Side chains at the interface of a minibinder and a receiver domain

The starting design was a helical minibinder of 79 residues, modelled against a response regulator receiver domain-containing protein from Cytophagales. All structures and changes in binding described here were predicted, not measured.

Target: MDPLKILLVEDDQDDVELMEDVLREKGVHFTLDVIKQGDKVISFLKMGKNFPNVILLDLNIPKLHGRDVLARLKADDDLRHIPVVILTTSSTPAEKEYCLKAGAHQFLTKPTTVDGFDSSIRTILAVATKPT

Starting design: MLTLDERIAQMSALLDEAKRKNAGDPAALQEIFEIRLEYRNVKNALEELIEGGNGTEAAKQEQIRKQRSVVARLRRLIQ

In silico complex, binder last:
Amino acid sequence: MDPLKILLVEDDQDDVELMEDVLREKGVHFTLDVIKQGDKVISFLKMGKNFPNVILLDLNIPKLHGRDVLARLKADDDLRHIPVVILTTSSTPAEKEYCLKAGAHQFLTKPTTVDGFDSSIRTILAVATKPT
Amino acid sequence: MLTLDERIAQMSALLDEAKRKNAGDPAALQEIFEIRLEYRNVKNALEELIEGGNGTEAAKQEQIRKQRSVVARLRRLIQ
């Protein structure tokens, strides 16, 4: 079975390590590409031959804010089909509403507990394995 | 005495070392995942106290106690 292709847009190396650790602990067969600057996301996707199954997008990233990355992804006819899960510490109701209206498939707050991670991983995997 | 930034860096370095030394041990890796989550929570709380400038001494000492617990757990996994 081919690995799930996950693109993680996240500039904090500790959060990158945590996501990788939990995916391995859950026994997920995956590949993880990491982009740390928002302005690199579109070019990375356009250069690749295979799209990720899911994009995990933090809003608070340098160069181009994650909400603007989301808007560009969903405005691009070649890229808008890729499911985007927002995974961020920022959770104002207005920002969540904006992201969902802009086309994010899910909006998740970064978990602070083991049980919260279990729930978030189930959501991420459901999005990544059930296109449309 | 360590600054708050130095405490964050200490936990990060020990996490990297513990992960390397326990790469073949699933039980240790499960504990390291739980410790990394606590580390992230402590780091974020310490960073808010630094950035906010208005954190109470009690809040700071609570996070320092958590930081010391994280360090002790990681040293056990390395030693």
């Amino acid at each position: 079975m081919d690995p799930l292709k996950i693109l993680l847009v996240e500039d904090d190396q500790d959060d990158v390590e945590l996501m990788e650790d939990v995916l391995r602990e859950k026994g997920v067969h995956f590949t993880l590409d990491v982009i740390k600057q928002g302005d690199k996301v579109i070019s990375f996707l356009k250069m690749g031959k295979n799209f990720p199954n899911v994009i995990l997008l933090d809003l608070n990233i340098p160069k181009l804010h994650g909400r603007d990355v989301l808007a560009r992804l969903k405005a691009d006819d070649d890229l808008r089909h890729i499911p985007v899960v927002i995974l961020t510490t920022s959770s104002t109701p207005a920002e969540k509403e904006y992201c969902l209206k802009a086309g994010a498939h899910q909006f998740l707050t970064k978990p602070t507990t083991v049980d919260g991670f279990d729930s978030s991983i189930r959501t991420i995997l459901a999005v990544a394995t059930k296109p449309t | 005495m360590l600054t708050l930034d130095e405490r964050i860096a200490q936990m990060s370095a020990l996490l990297d070392e513990a992960k390397r030394k326990n790469a073949g041990d699933p039980a240790a890796l499960q504990e390291i995942f739980e410790i990394r989550l606590e580390y992230r929570n402590v780091k974020n709380a310490l960073e808010e106290l630094i950035e906010g400038g208005n954190g109470t001494e009690a809040a700071k000492q609570e996070q320092i106690r958590k930081q010391r617990s994280v360090v002790a757990r990681l040293r056990r996994l390395i030693q």

The binder lay on the target mainly through its second helix. Its Phe33 and Leu37 covered a hydrophobic patch formed by target Leu18, Val22, Val114 and Phe117, and its Asn41 hydrogen-bonded to the backbone of target Thr112. Binder Arg36, Arg40 and Lys43, with Lys19 from the first helix, formed salt bridges along an acidic stretch of the target: Asp12, Asp14, Asp15, Glu17 and Asp21. Each variant was made by editing the best binder so far, called the template, and was compared with it.

1. Met1Gln changed the binder's first residue, which sat in a loop without lasting target contact. The variant performed about as well as the template in silico and was not kept. Glutamine also stayed clear of the target, which probably explains the indifference.

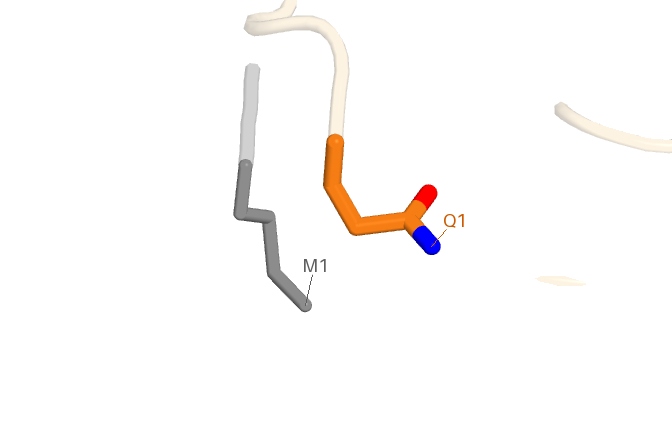
Met1Gln, with no target residue near enough to draw; close-ups show the old side chain in gray, the new in orange and target residues in blue. Only one of the repeated predictions is pictured each time, with dashes for its possible hydrogen bonds; a bond that most other predictions lack is treated as absent in the text.

2. Phe33Leu, Arg36Val and Leu37Lys altered the second helix, where Phe33 and Leu37 covered the hydrophobic patch and Arg36 paired with target Asp21. This variant underperformed severely in silico and could not be placed reliably on the target. Lost packing, a lost salt bridge and a charge facing nonpolar surface may all have contributed.

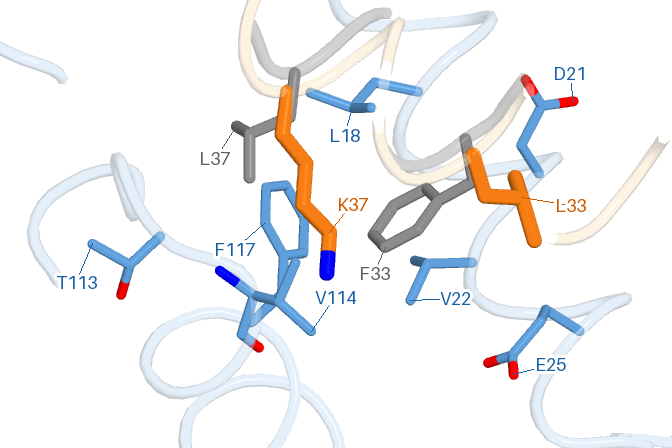
Leu37Lys and Phe33Leu, overlaid on the template's pose, near target Leu18, Val22, Val114 and Phe117.

3. Arg40Gln replaced a second-helix arginine that paired with target Asp15, lay against Leu18 and hydrogen-bonded to the backbone of Pro111. In silico the variant underperformed, and its position on the target became uncertain. Glutamine, being shorter and neutral, probably could not serve all these partners.

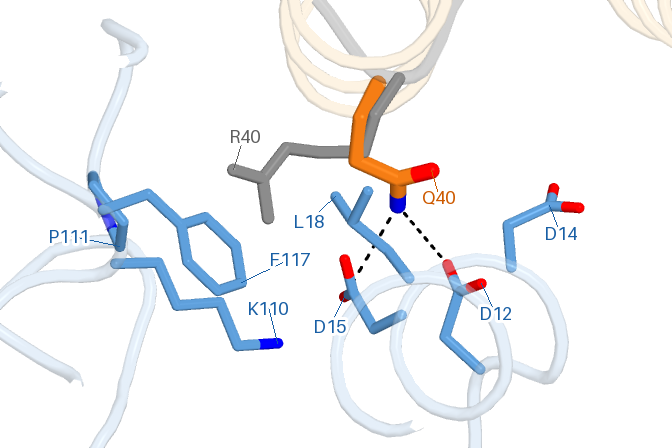
Arg40Gln near target Asp15, Leu18 and Pro111.

4. Glu47Lys reversed a charge farther along the second helix, at a site without stable target contact. It outperformed the template by a wide margin in silico and was carried forward. Lys47 found no stable partner either, though binder Arg40 gained packing against target Asp15 and binder Tyr39 lost its hydrogen bond to target Asp14. These shifts hardly explain the gain; longer-range attraction to the acidic stretch, in place of repulsion, is a plausible cause.

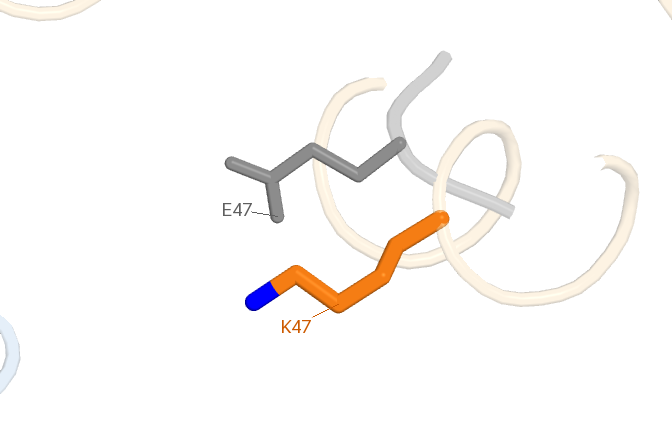
Glu47Lys, with no target residue within drawing distance.

5. Met11Ile and Lys19Gln both fell in the first helix, where Met11 had no regular target partner and Lys19 bridged target Glu17 and Asp21. The pair underperformed in silico. Ile11 remained out of contact, and Gln19 only grazed target Asp21. Losing the salt bridges was the likeliest cost, although the edits were not separated.

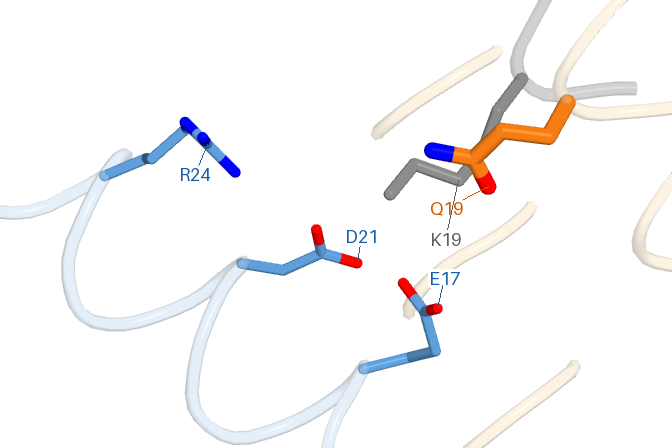
Lys19Gln near target Glu17, Asp21 and Arg24.

6. Lys19Glu reversed the charge of the same lysine, the partner of target Glu17 and Asp21. The variant underperformed heavily in silico. Glu19 put a carboxylate close to both acids, presumably turning attraction into repulsion.

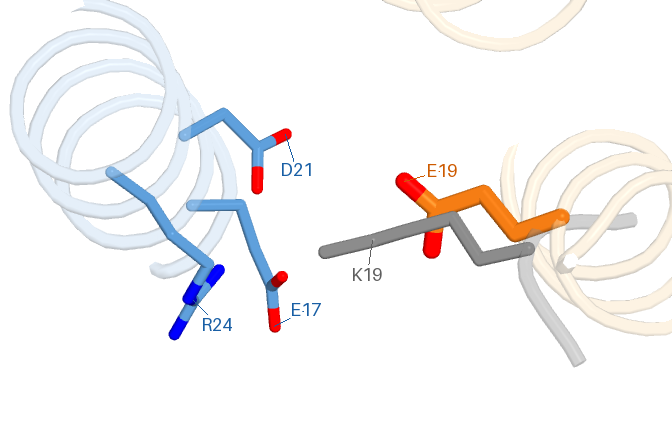
Lys19Glu beside target Glu17, Asp21 and Arg24.

7. Arg36Met replaced an arginine that, in this template, rested on target Asp14, Glu17 and Leu18 and formed a salt bridge with Asp14. It underperformed in silico. Methionine still lay against target Glu17 and Leu18, but offered no charge for Asp14. That loss apparently outweighed gains elsewhere, including a restored hydrogen bond from binder Tyr39 to target Asp14.

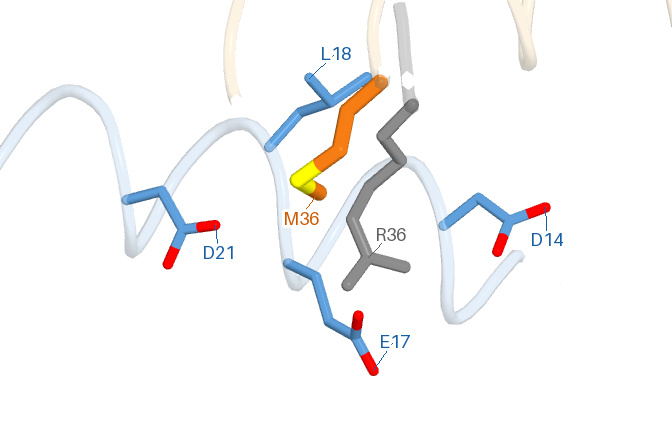
Arg36Met with target Asp14, Glu17, Leu18 and Asp21.

8. Phe33Leu, now alone, exchanged the ring lying over target Leu18, Asp21, Val22 and Phe117 for a branched side chain. In silico this variant greatly underperformed the template. Leu33 touched target Asp21, Val22 and Glu25 but missed Leu18 and Phe117, and nearby salt bridges rearranged. Leucine seemed to lack the reach and breadth to cover the patch.

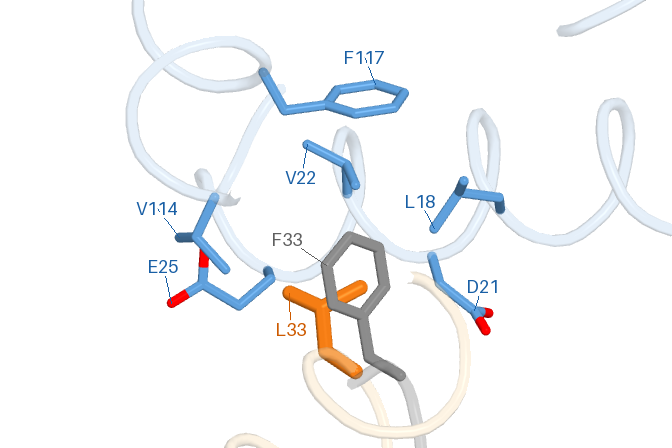
Phe33Leu among target Leu18, Asp21, Val22, Glu25 and Phe117.

9. Phe33Arg and Arg40Asp changed both the ring on the hydrophobic patch and the arginine paired with target Asp15. The combination underperformed badly in silico, yielding no dependable model of the complex. A charge over nonpolar surface and an acid facing acids could each have been costly.

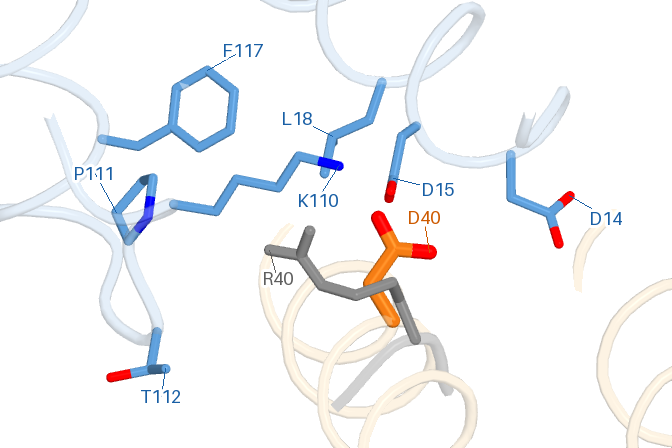
Arg40Asp near target Asp14, Asp15, Leu18 and Pro111.

10. Lys19Gln was combined with Tyr39Trp. Lys19 had bridged target Glu17 and Asp21, while Tyr39, on the second helix, leaned on target Asp14. The variant outperformed in silico and became the template. Trp39 hydrogen-bonded to target Asp14, Gln19 lost regular contact, and binder Phe33 slipped off target Phe117. Since Lys19Gln had appeared in an underperforming variant, tryptophan, whose indole NH suits a carboxylate, was the likelier source of the gain, but it was not tested alone.

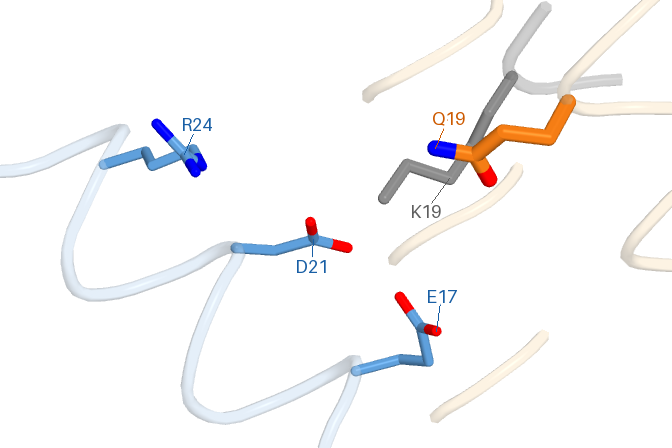
Lys19Gln with target Glu17, Asp21 and Arg24.

11. Met1Gln was tried on the new template, whose Met1 still had no target partner. In silico the two designs were roughly level, and the template stayed. Gln1 again made no lasting contact.

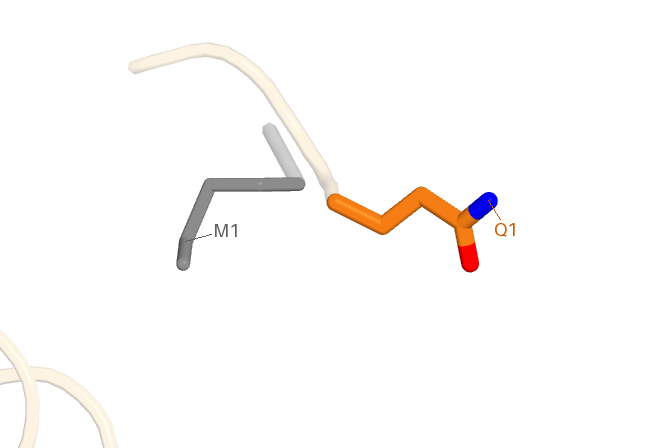
Met1Gln, with no target residue close enough to show.

12. Leu37Phe enlarged the side chain nestled among target Leu18, Thr112, Thr113, Val114 and Phe117. The variant underperformed in silico. Phenylalanine touched the same residues, so the contacts alone do not explain the result; the rigid ring may have fitted the space less well.

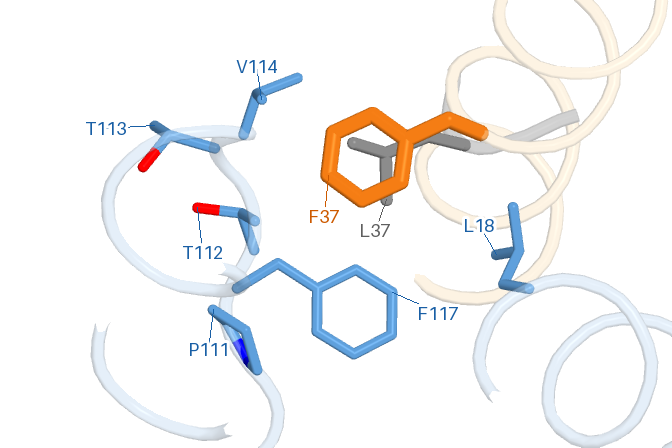
Leu37Phe among target Leu18, Thr112, Val114 and Phe117.

13. Leu37Ser put a small polar residue at that same site, between target Leu18 and the segment from Thr112 to Phe117. It underperformed sharply in silico, with no trustworthy placement on the target. Serine probably left the nonpolar surface unfilled.

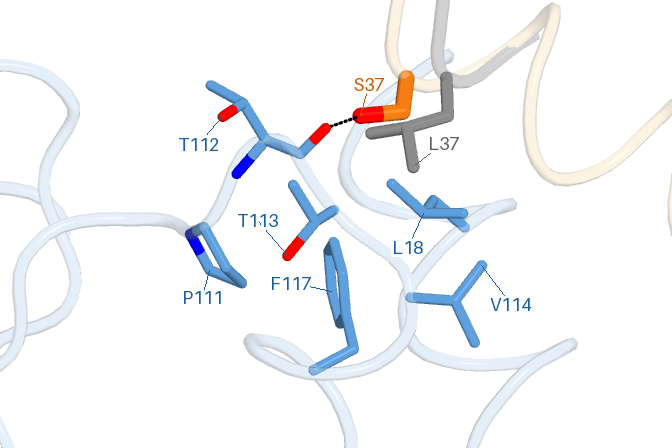
Leu37Ser with target Leu18, Thr112, Val114 and Phe117.

14. Arg36Lys and Lys47Ser changed the arginine paired with target Asp14 and a lysine that now just brushed target Asp12. Together they underperformed by a large margin in silico. Lys36 paired with target Glu17 and Asp21 instead, Ser47 had no stable contact, and binder Asp16 came close to the like-charged target Glu17. Both the redirected salt bridge and the lost charge at binder position 47 may have mattered.

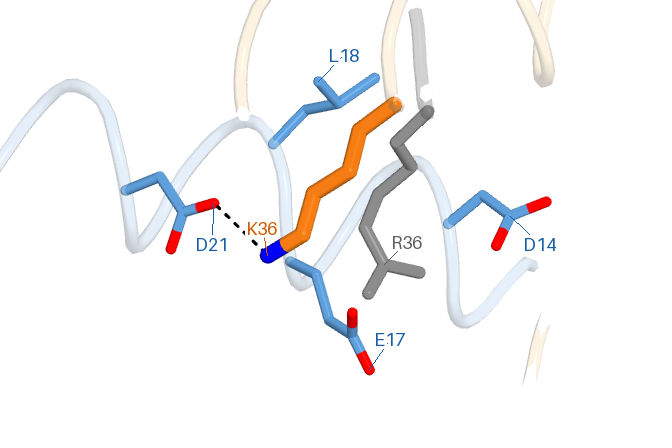
Arg36Lys near target Asp14, Glu17, Leu18 and Asp21.

15. Ser12Asn and Leu15Phe, in the first helix, came with Lys47Glu. Binder Ser12 had no regular partner, while Leu15 and Lys47 grazed target Asp14 and Asp12, respectively. The variant underperformed in silico. Of the new residues, only Asn12 reached the target, lightly, at Asp14. Returning an acid to position 47 was a plausible cause, given variant 4, but the other edits could have contributed.

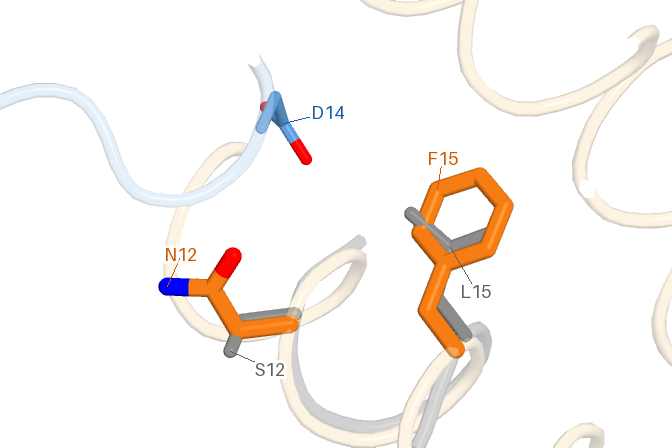
Leu15Phe and Ser12Asn near target Asp14.

16. Arg36Thr shortened the side chain that stretched across target Asp14, Glu17 and Leu18. In silico it underperformed drastically, and no bound arrangement was predicted with confidence. Threonine likely lacked both the length for that packing and the charge for the salt bridge.

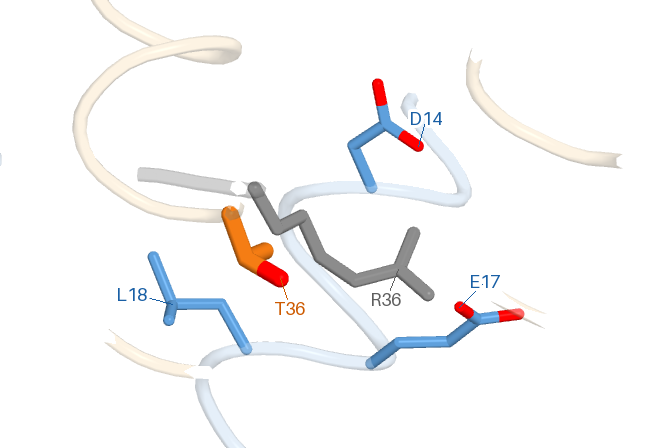
Arg36Thr with target Asp14, Glu17 and Leu18.

17. Arg36Ile gave a nonpolar side chain to the same position, the partner of target Asp14. This variant also greatly underperformed in silico and had no reliable placement. Since methionine had cost less in an earlier template, a long, flexible chain appeared to matter more here than hydrophobicity alone.

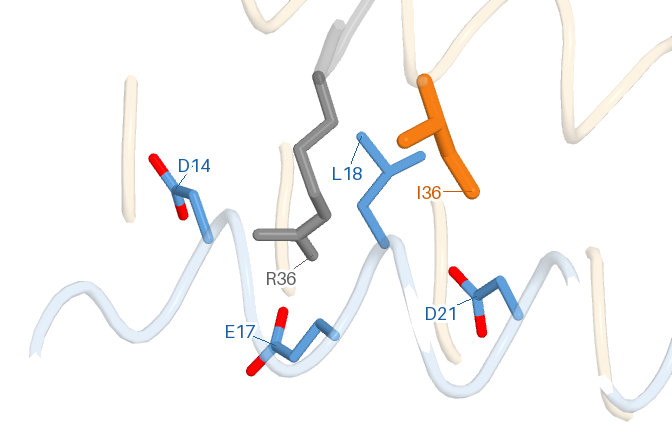
Arg36Ile with target Asp14, Glu17, Leu18 and Asp21.

18. Met1Gln, Gln19Lys and Thr56Ser changed two loop residues and one in the first helix, none in lasting contact with the target. The variant outperformed the template in silico, and all three edits were kept. Lys19 again bridged target Glu17 and Asp21, and binder Phe33 regained target Phe117, while Gln1 and Ser56 stayed out of contact. The restored salt bridges were the most plausible explanation, though Gln19Lys was not isolated.

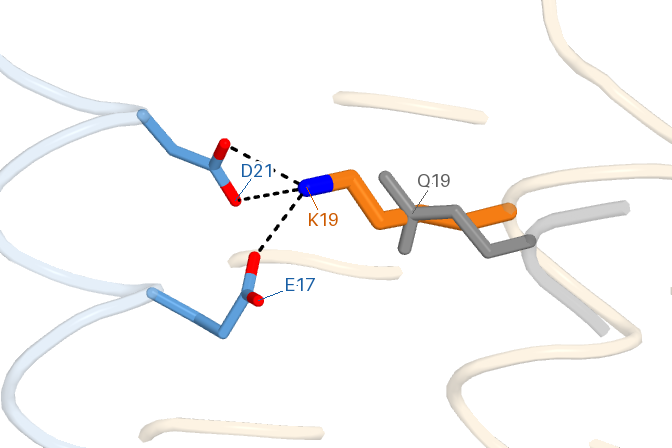
Gln19Lys beside target Glu17 and Asp21.

19. Gln30Tyr and Glu34Val altered second-helix residues that only skimmed target Glu25 and Val114, respectively. The variant roughly matched the template in silico and was not adopted. Tyr30 brushed both target residues and Val34 brushed Val114, apparently too lightly to matter.

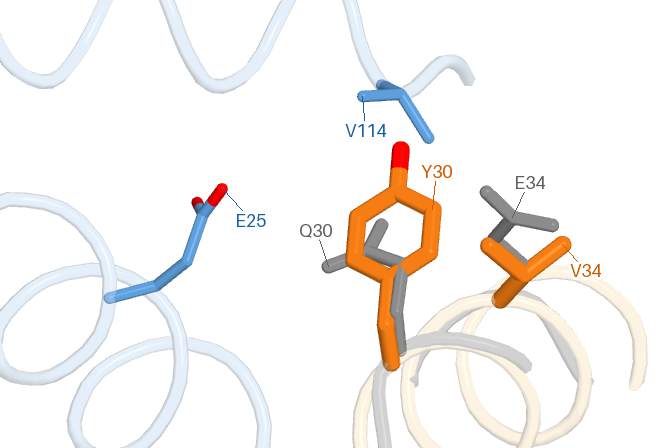
Gln30Tyr and Glu34Val near target Glu25 and Val114.

The best design overall was variant 18, which far outperformed the start in silico and had a confidently predicted interface. It differed from the start by Met1Gln, Tyr39Trp, Glu47Lys and Thr56Ser.

Final design: QLTLDERIAQMSALLDEAKRKNAGDPAALQEIFEIRLEWRNVKNALKELIEGGNGSEAAKQEQIRKQRSVVARLRRLIQ

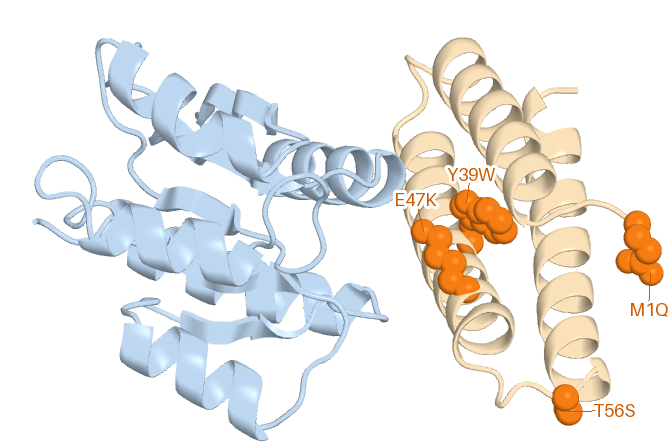
The final complex, with the target in pale blue, the binder in pale orange and side chains that differ from the start as orange spheres.

The predictions favored a binder with a fitted hydrophobic center and positive charge alongside it. At the center, binder position 33 did best with phenylalanine and position 37 with leucine, together covering target Leu18, Val22, Val114 and Phe117. Along the acidic stretch, the preferred binder residues were Arg36 for target Asp14, Arg40 for target Asp15 and the Pro111 backbone, and Lys19 for target Glu17 and Asp21. Lysine was favored at binder position 47 even without a stable contact, and tryptophan probably helped at 39. Binder Asn41 and Lys43 kept their polar contacts in the final design, but were never varied.

The predictions argued against acids at binder positions 19 and 47, against giving up arginine at 36 or 40, against shrinking the side chain at 33, and against either a bulky ring or a small polar residue at 37. The edits tried at binder positions 1, 30 and 34 made little difference to predicted binding.